User: The target is a Streptomyces RCK C-terminal domain-containing protein: MRLELQVGLGAGELRSLQGWLRADPVVRRSVVVGVRGGVPGPGEMGTALDVLELVTGNGWSAASFVLAVAAWRQSRPKRPRVEIRCGETVIVLAEGSEEEIVRVVRALEAVGGGEGGGGDR

My starting design is a 72-residue minibinder: DFAFFLSLSPEKQAKVLSFGEFLISMARYLRILRRLARRSGSKETRRVARRWMRQFRRHARREYRKFKKEIQ

Where does it sit?

Advisor: Its second and third helices cover a largely nonpolar target surface that includes Pro25, Val26, Ala63, Leu67, Val102 and Val105. Charged target residues flank it: Asp24, Arg28 and Arg29 in one stretch, Glu98, Arg106 and Glu109 in another. All structures and binding outcomes here are computed predictions, not measurements.

User: I'm deciding whether to order T45M. Is it predicted to bind better or worse than the start?

Advisor: Worse; predicted binding drops. Binder Thr45, in the third helix, rests against target Val102. Methionine may be too long for that spot, but the variant has no reliable pose to confirm this. The start remains the incumbent, the design each step builds on.

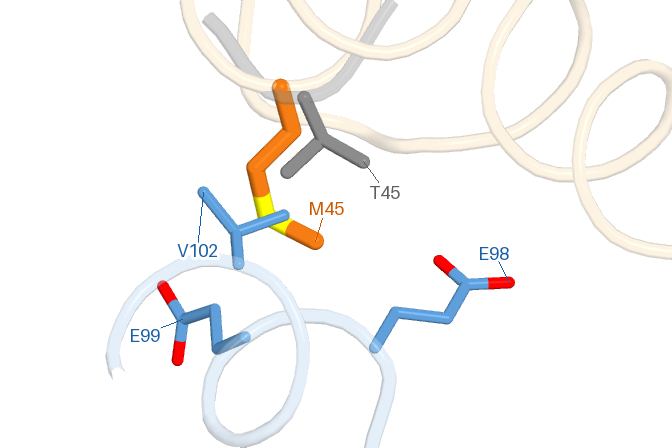
T45M beside target Glu98, Glu99 and Val102, with the old side chain gray, the new one orange and target residues blue. Only one of the repeated predictions is pictured each time, with dashes for its possible hydrogen bonds; a bond that most other predictions lack is treated as absent in the text.

User: Does E44P improve predicted binding?

Advisor: No, it makes the prediction worse. Binder Glu44 forms a salt bridge with target Arg106. Proline removes the charge and may disturb the helix, though the variant's placement is uncertain.

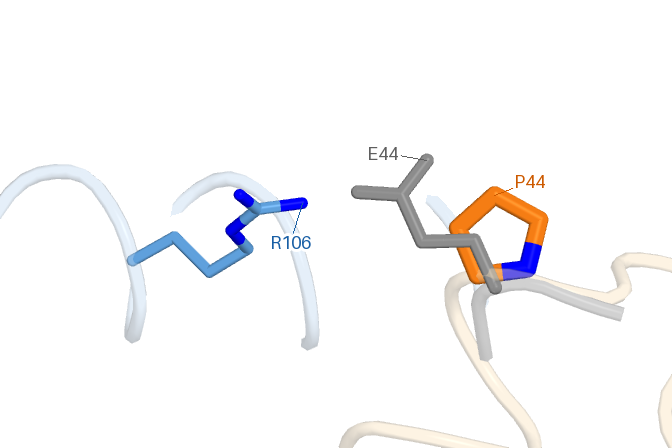
E44P laid onto the incumbent's pose, with target Arg106.

User: Is modelled binding better after M26L, or not?

Advisor: Not better; essentially unchanged. Methionine and leucine both touch target Val26 from the second helix, so either nonpolar side chain seems adequate. The binder keeps Met26.

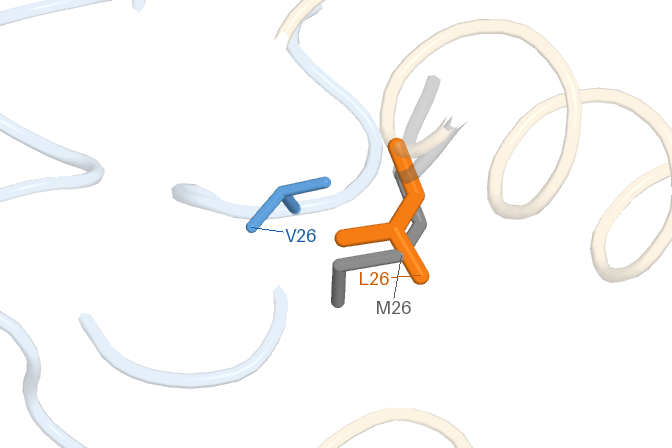
M26L with target Val26.

User: Should I expect E44W to leave binding intact, or change it?

Advisor: Expect a change for the worse. No dependable pose emerges. Tryptophan, like proline, cannot form the salt bridge to target Arg106, which suggests that losing the charge hurts in both cases.

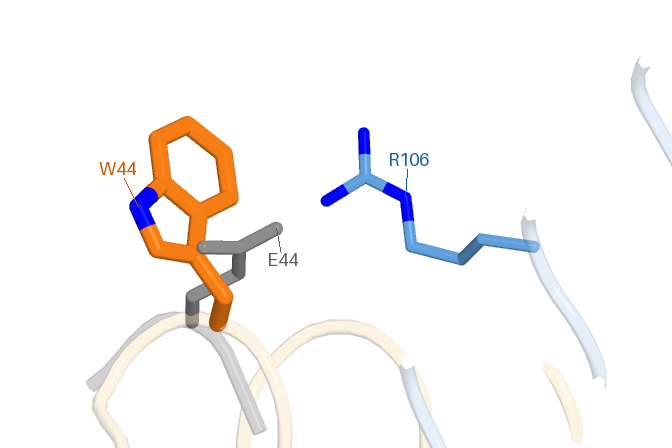
E44W laid onto the incumbent's pose, with target Arg106.

User: Would S18D be expected to bind better or worse than the incumbent?

Advisor: Better; predicted binding improves. Binder Ser18, in the second helix, hydrogen-bonds to target Arg29. Aspartate keeps a backbone hydrogen bond there and forms salt bridges with target Arg28 and Arg29, so matching their positive charge probably explains the gain. Elsewhere, a like-charge approach between binder Arg47 and target Arg106 disappears. S18D carries forward.

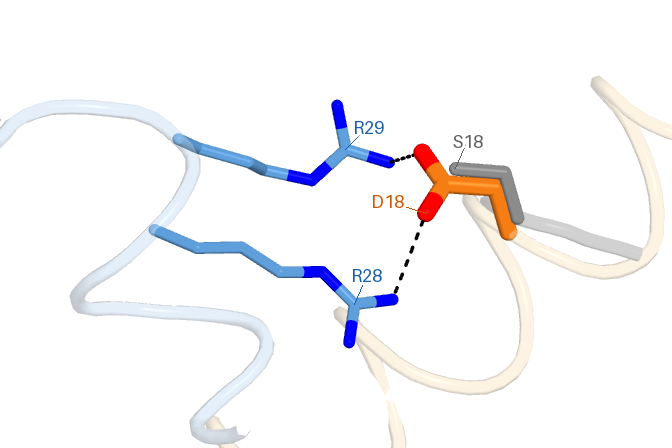
S18D with target Arg28 and Arg29.

User: Does T45D improve modelled binding?

Advisor: Yes, and it joins the incumbent. Aspartate lies against target Val102 just as threonine does, so the contacts don't explain the gain. A short acidic side chain may suit the neighbourhood of target Arg106 in a way that methionine cannot.

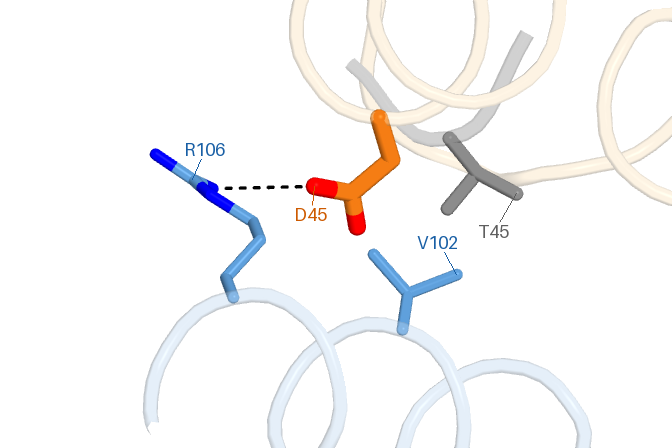
T45D with target Val102 and Arg106.

User: Is predicted binding better after L36R+V48L, or not?

Advisor: It's far worse. In the incumbent, binder Leu36 meets target Glu98 and binder Val48 meets target Arg106. The variant cannot be placed with confidence. Arginine might pair with a glutamate, but it sacrifices nonpolar packing, while the larger leucine could crowd its neighbours. Neither substitution can be blamed alone.

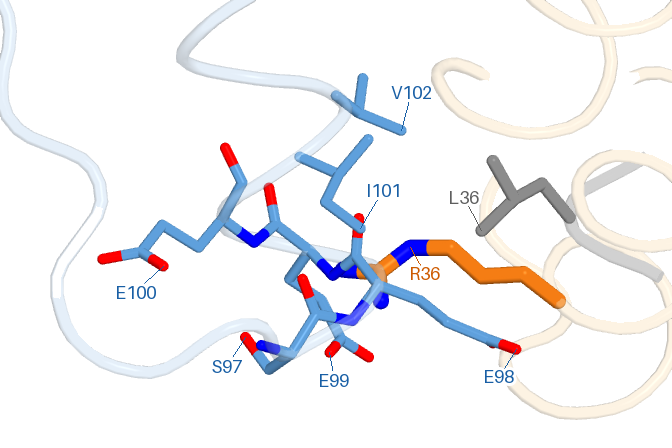
L36R laid onto the incumbent's pose, with target residues Ser97 through Val102.

User: Should I expect Y29L to preserve binding, or change it?

Advisor: Expect a large change for the worse. Binder Tyr29, in the second helix, hydrogen-bonds to target Asp24 and nestles against Val26, Leu67 and Ala68. Leucine reaches only target Ala63 and Leu67, and the pose shifts. Binder Glu21, Ser25 and Leu33 lose their contacts with target Arg28, Pro25 and Leu67, respectively. Leucine is probably too short to span this part of the site.

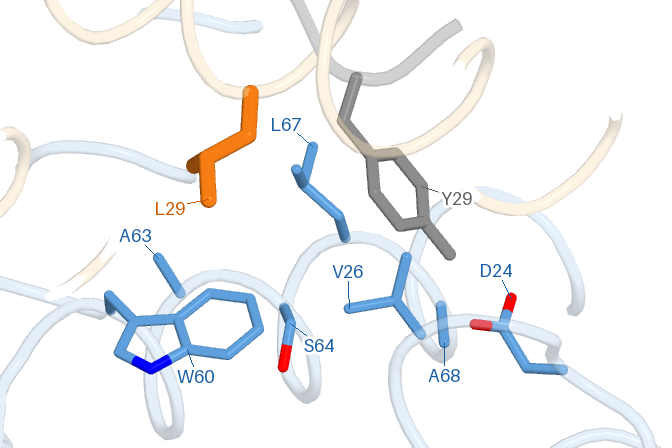
Y29L with target residues including Asp24, Val26, Ala63, Leu67 and Ala68.

User: I'm considering ordering R47K+R58K. Is its predicted binding better or worse?

Advisor: Neither, it's about the same. These third-helix positions hold no lasting target contact before or after, and both stay positive. Binder His59 picks up target Gly59 while binder Phe56 loses target Leu67, with no evident net effect. The arginines stay.

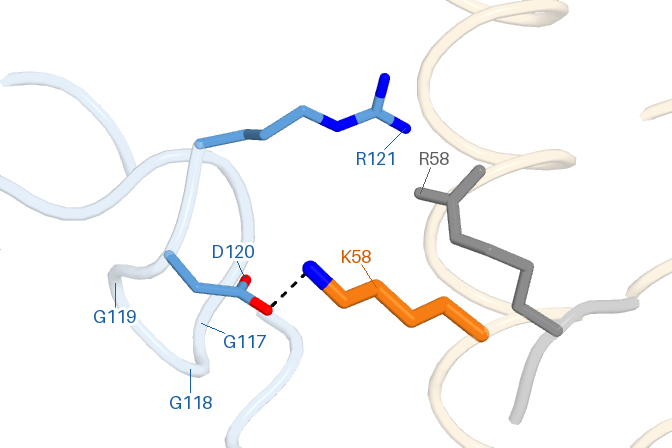
R58K with target residues Gly117 through Arg121.

User: Does F22W improve computed binding?

Advisor: No, it makes it worse. Either ring at this second-helix position lies against target Pro25, Val26 and Arg29. Elsewhere, binder Phe56 and His59 gain contact with target Trp60, and Phe56 leaves target Leu67. The bulkier ring may nudge the interface into a poorer fit, though the contacts don't settle the cause.

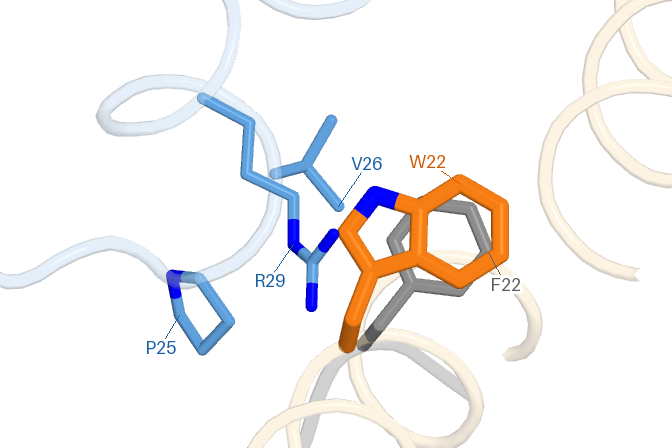
F22W with target Pro25, Val26 and Arg29.

User: Is predicted binding better after E21Q+L36I, or not?

Advisor: Better, yes. Binder Gln21 gives up glutamate's salt bridge to target Arg28 and only grazes Pro25. Binder Ile36 keeps leucine's contact with target Glu98 and adds Val102. That added nonpolar packing is a plausible benefit, but this step doesn't separate the substitutions. Both carry forward.

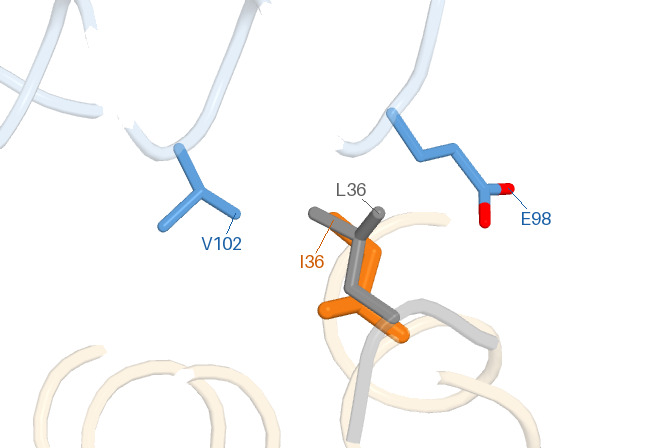
L36I with target Glu98 and Val102.

User: Should I expect Y29M to leave binding intact, or change it?

Advisor: Expect it to stay intact. Methionine loses tyrosine's hydrogen bond to target Asp24, but retains target Val26, Leu67 and Ala68 and adds Ser64. Binder Ser25 now hydrogen-bonds to that aspartate. Reach therefore seems to matter more than an aromatic ring, since methionine extends further than leucine. The incumbent keeps Tyr29.

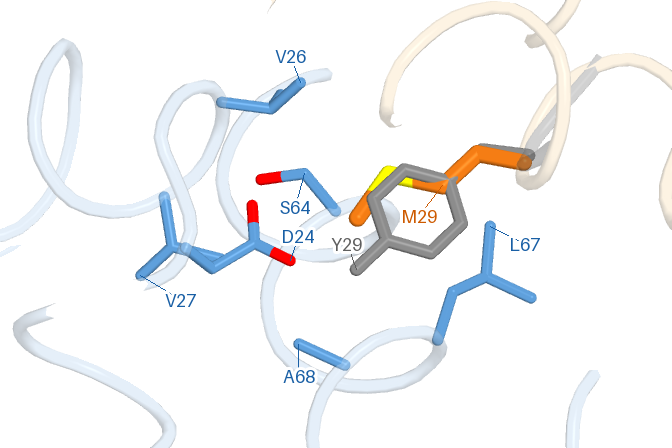
Y29M with target residues including Asp24, Val26, Ser64, Leu67 and Ala68.

User: If I order I36G+W52Y, should I expect better or worse binding?

Advisor: Worse; predicted binding drops. Glycine only skims target Glu98, Glu99 and Val102, giving up isoleucine's packing. Binder Trp52, in the third helix, spans target Ala63, Val102, Val105 and Arg106 and hydrogen-bonds to Glu109. Tyrosine adds target Trp60 but loses Val102, Arg106 and that hydrogen bond.

Binder Ile32 and Arg39 gain contacts with target Ile101 and Glu99, and binder Asp45 forms a salt bridge with target Arg106, apparently without compensating. Both substitutions reduce coverage of target Val102, so either could contribute.

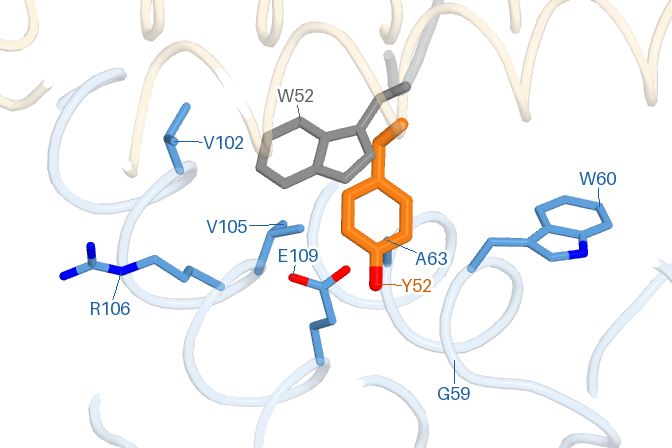
W52Y with target residues including Trp60, Ala63, Val102, Val105, Arg106 and Glu109.

User: Does Y29R+H59M improve predicted binding?

Advisor: Yes, and both enter the incumbent. The binder's new Arg29 replaces tyrosine's hydrogen bond to target Asp24 with a salt bridge. It still lies along target Val26 and Leu67, loses Ala68, and hydrogen-bonds to the backbone and side chain of target Ser64. A long stem with a charged tip seems well suited to this mixed surface. Binder Met59 trades histidine's contact with target Trp60 for glancing ones with Val26, Gly59 and Ser61. Neither substitution is tried alone, so the gain belongs to the pair.

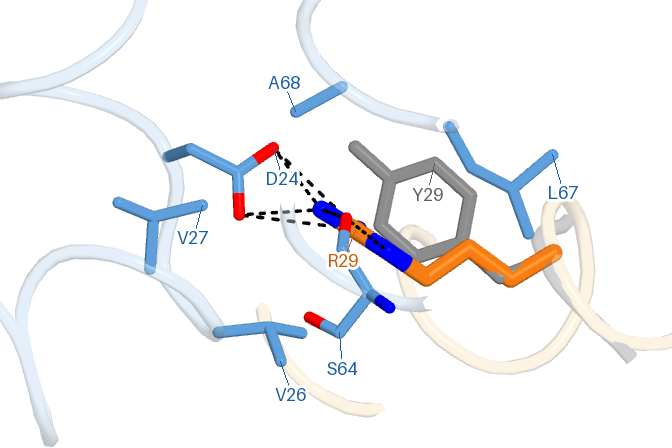
Y29R with target residues including Asp24, Val26, Ser64 and Leu67.

User: Is modelled binding better after Q21L+M59V, or not?

Advisor: No, it's far worse. Binder Gln21 rests on target Pro25 in the current incumbent, whereas leucine finds no stable partner. Binder Val59 meets target Val105 instead of methionine's light contacts, and the whole binder sits differently. The pair may undermine the earlier arrangement, but the contacts don't show why.

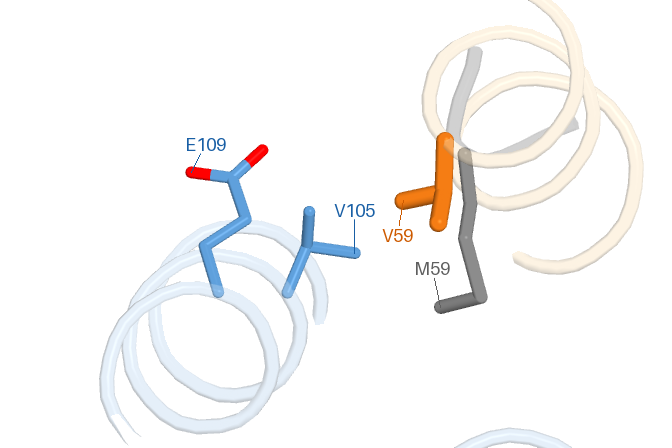
M59V with target Val105 and Glu109, the incumbent laid onto the variant's pose.

User: Should I expect R51K to leave binding intact, or change it?

Advisor: It's predicted to leave it intact. Lysine keeps this third-helix arginine's salt bridge to target Glu109 and adds one to Glu115, while binder Arg29 loses a hydrogen bond to target Ser64. Either positive side chain seems to serve, and the binder keeps Arg51.

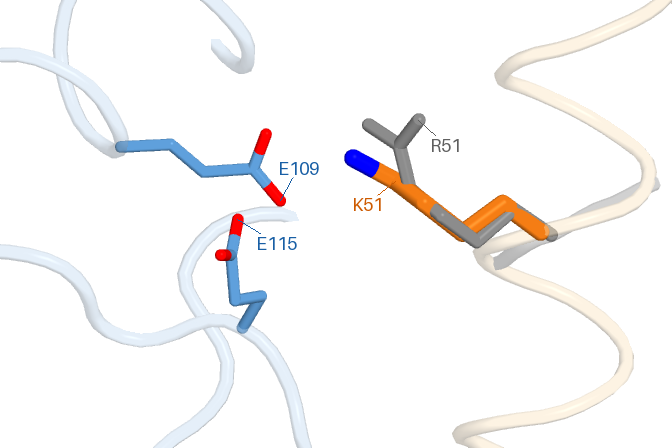
R51K with target Glu109 and Glu115.

User: Which design comes out best overall?

Advisor: The one carrying S18D+E21Q+Y29R+L36I+T45D+H59M, which is predicted to bind far better than the start, with a confidently modelled interface.

Its sequence is: DFAFFLSLSPEKQAKVLDFGQFLISMARRLRILRRIARRSGSKEDRRVARRWMRQFRRMARREYRKFKKEIQ

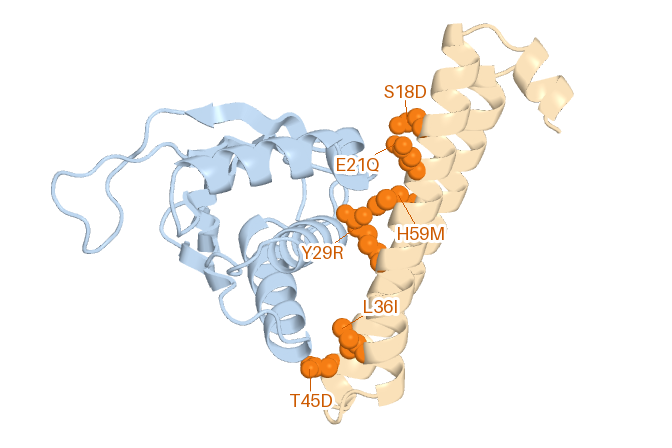
The whole final complex, with the target pale blue, the binder pale orange and side chains that differ from the start as orange spheres.

User: What does this target want from a binder?

Advisor: The predictions favor a nonpolar centre bordered by complementary charges. On the binder's second helix, Phe22 and either methionine or leucine at 26 cover the target's Pro25 and Val26 patch, Ile32 and Leu33 meet target Leu67, and Ile36 reaches target Val102. Binder position 29 needs enough length to span target Val26 and Leu67, and arginine there also pairs with target Asp24. On the third helix, binder Trp52 and Phe56 supply broad aromatic packing.

Around the edge, they favor acidic binder residues near the target's arginines: Asp18 for target Arg28 and Arg29, Glu63 for target Arg29, and Glu44 for target Arg106, with a short Asp45 alongside. Positive side chains at binder positions 35 and 51 answer target Glu98 and Glu109.

They disfavor leucine at binder position 29, tryptophan at 22, methionine at 45, and proline or tryptophan at 44. They also disfavor L36R+V48L, I36G+W52Y and Q21L+M59V, each judged only as a pair.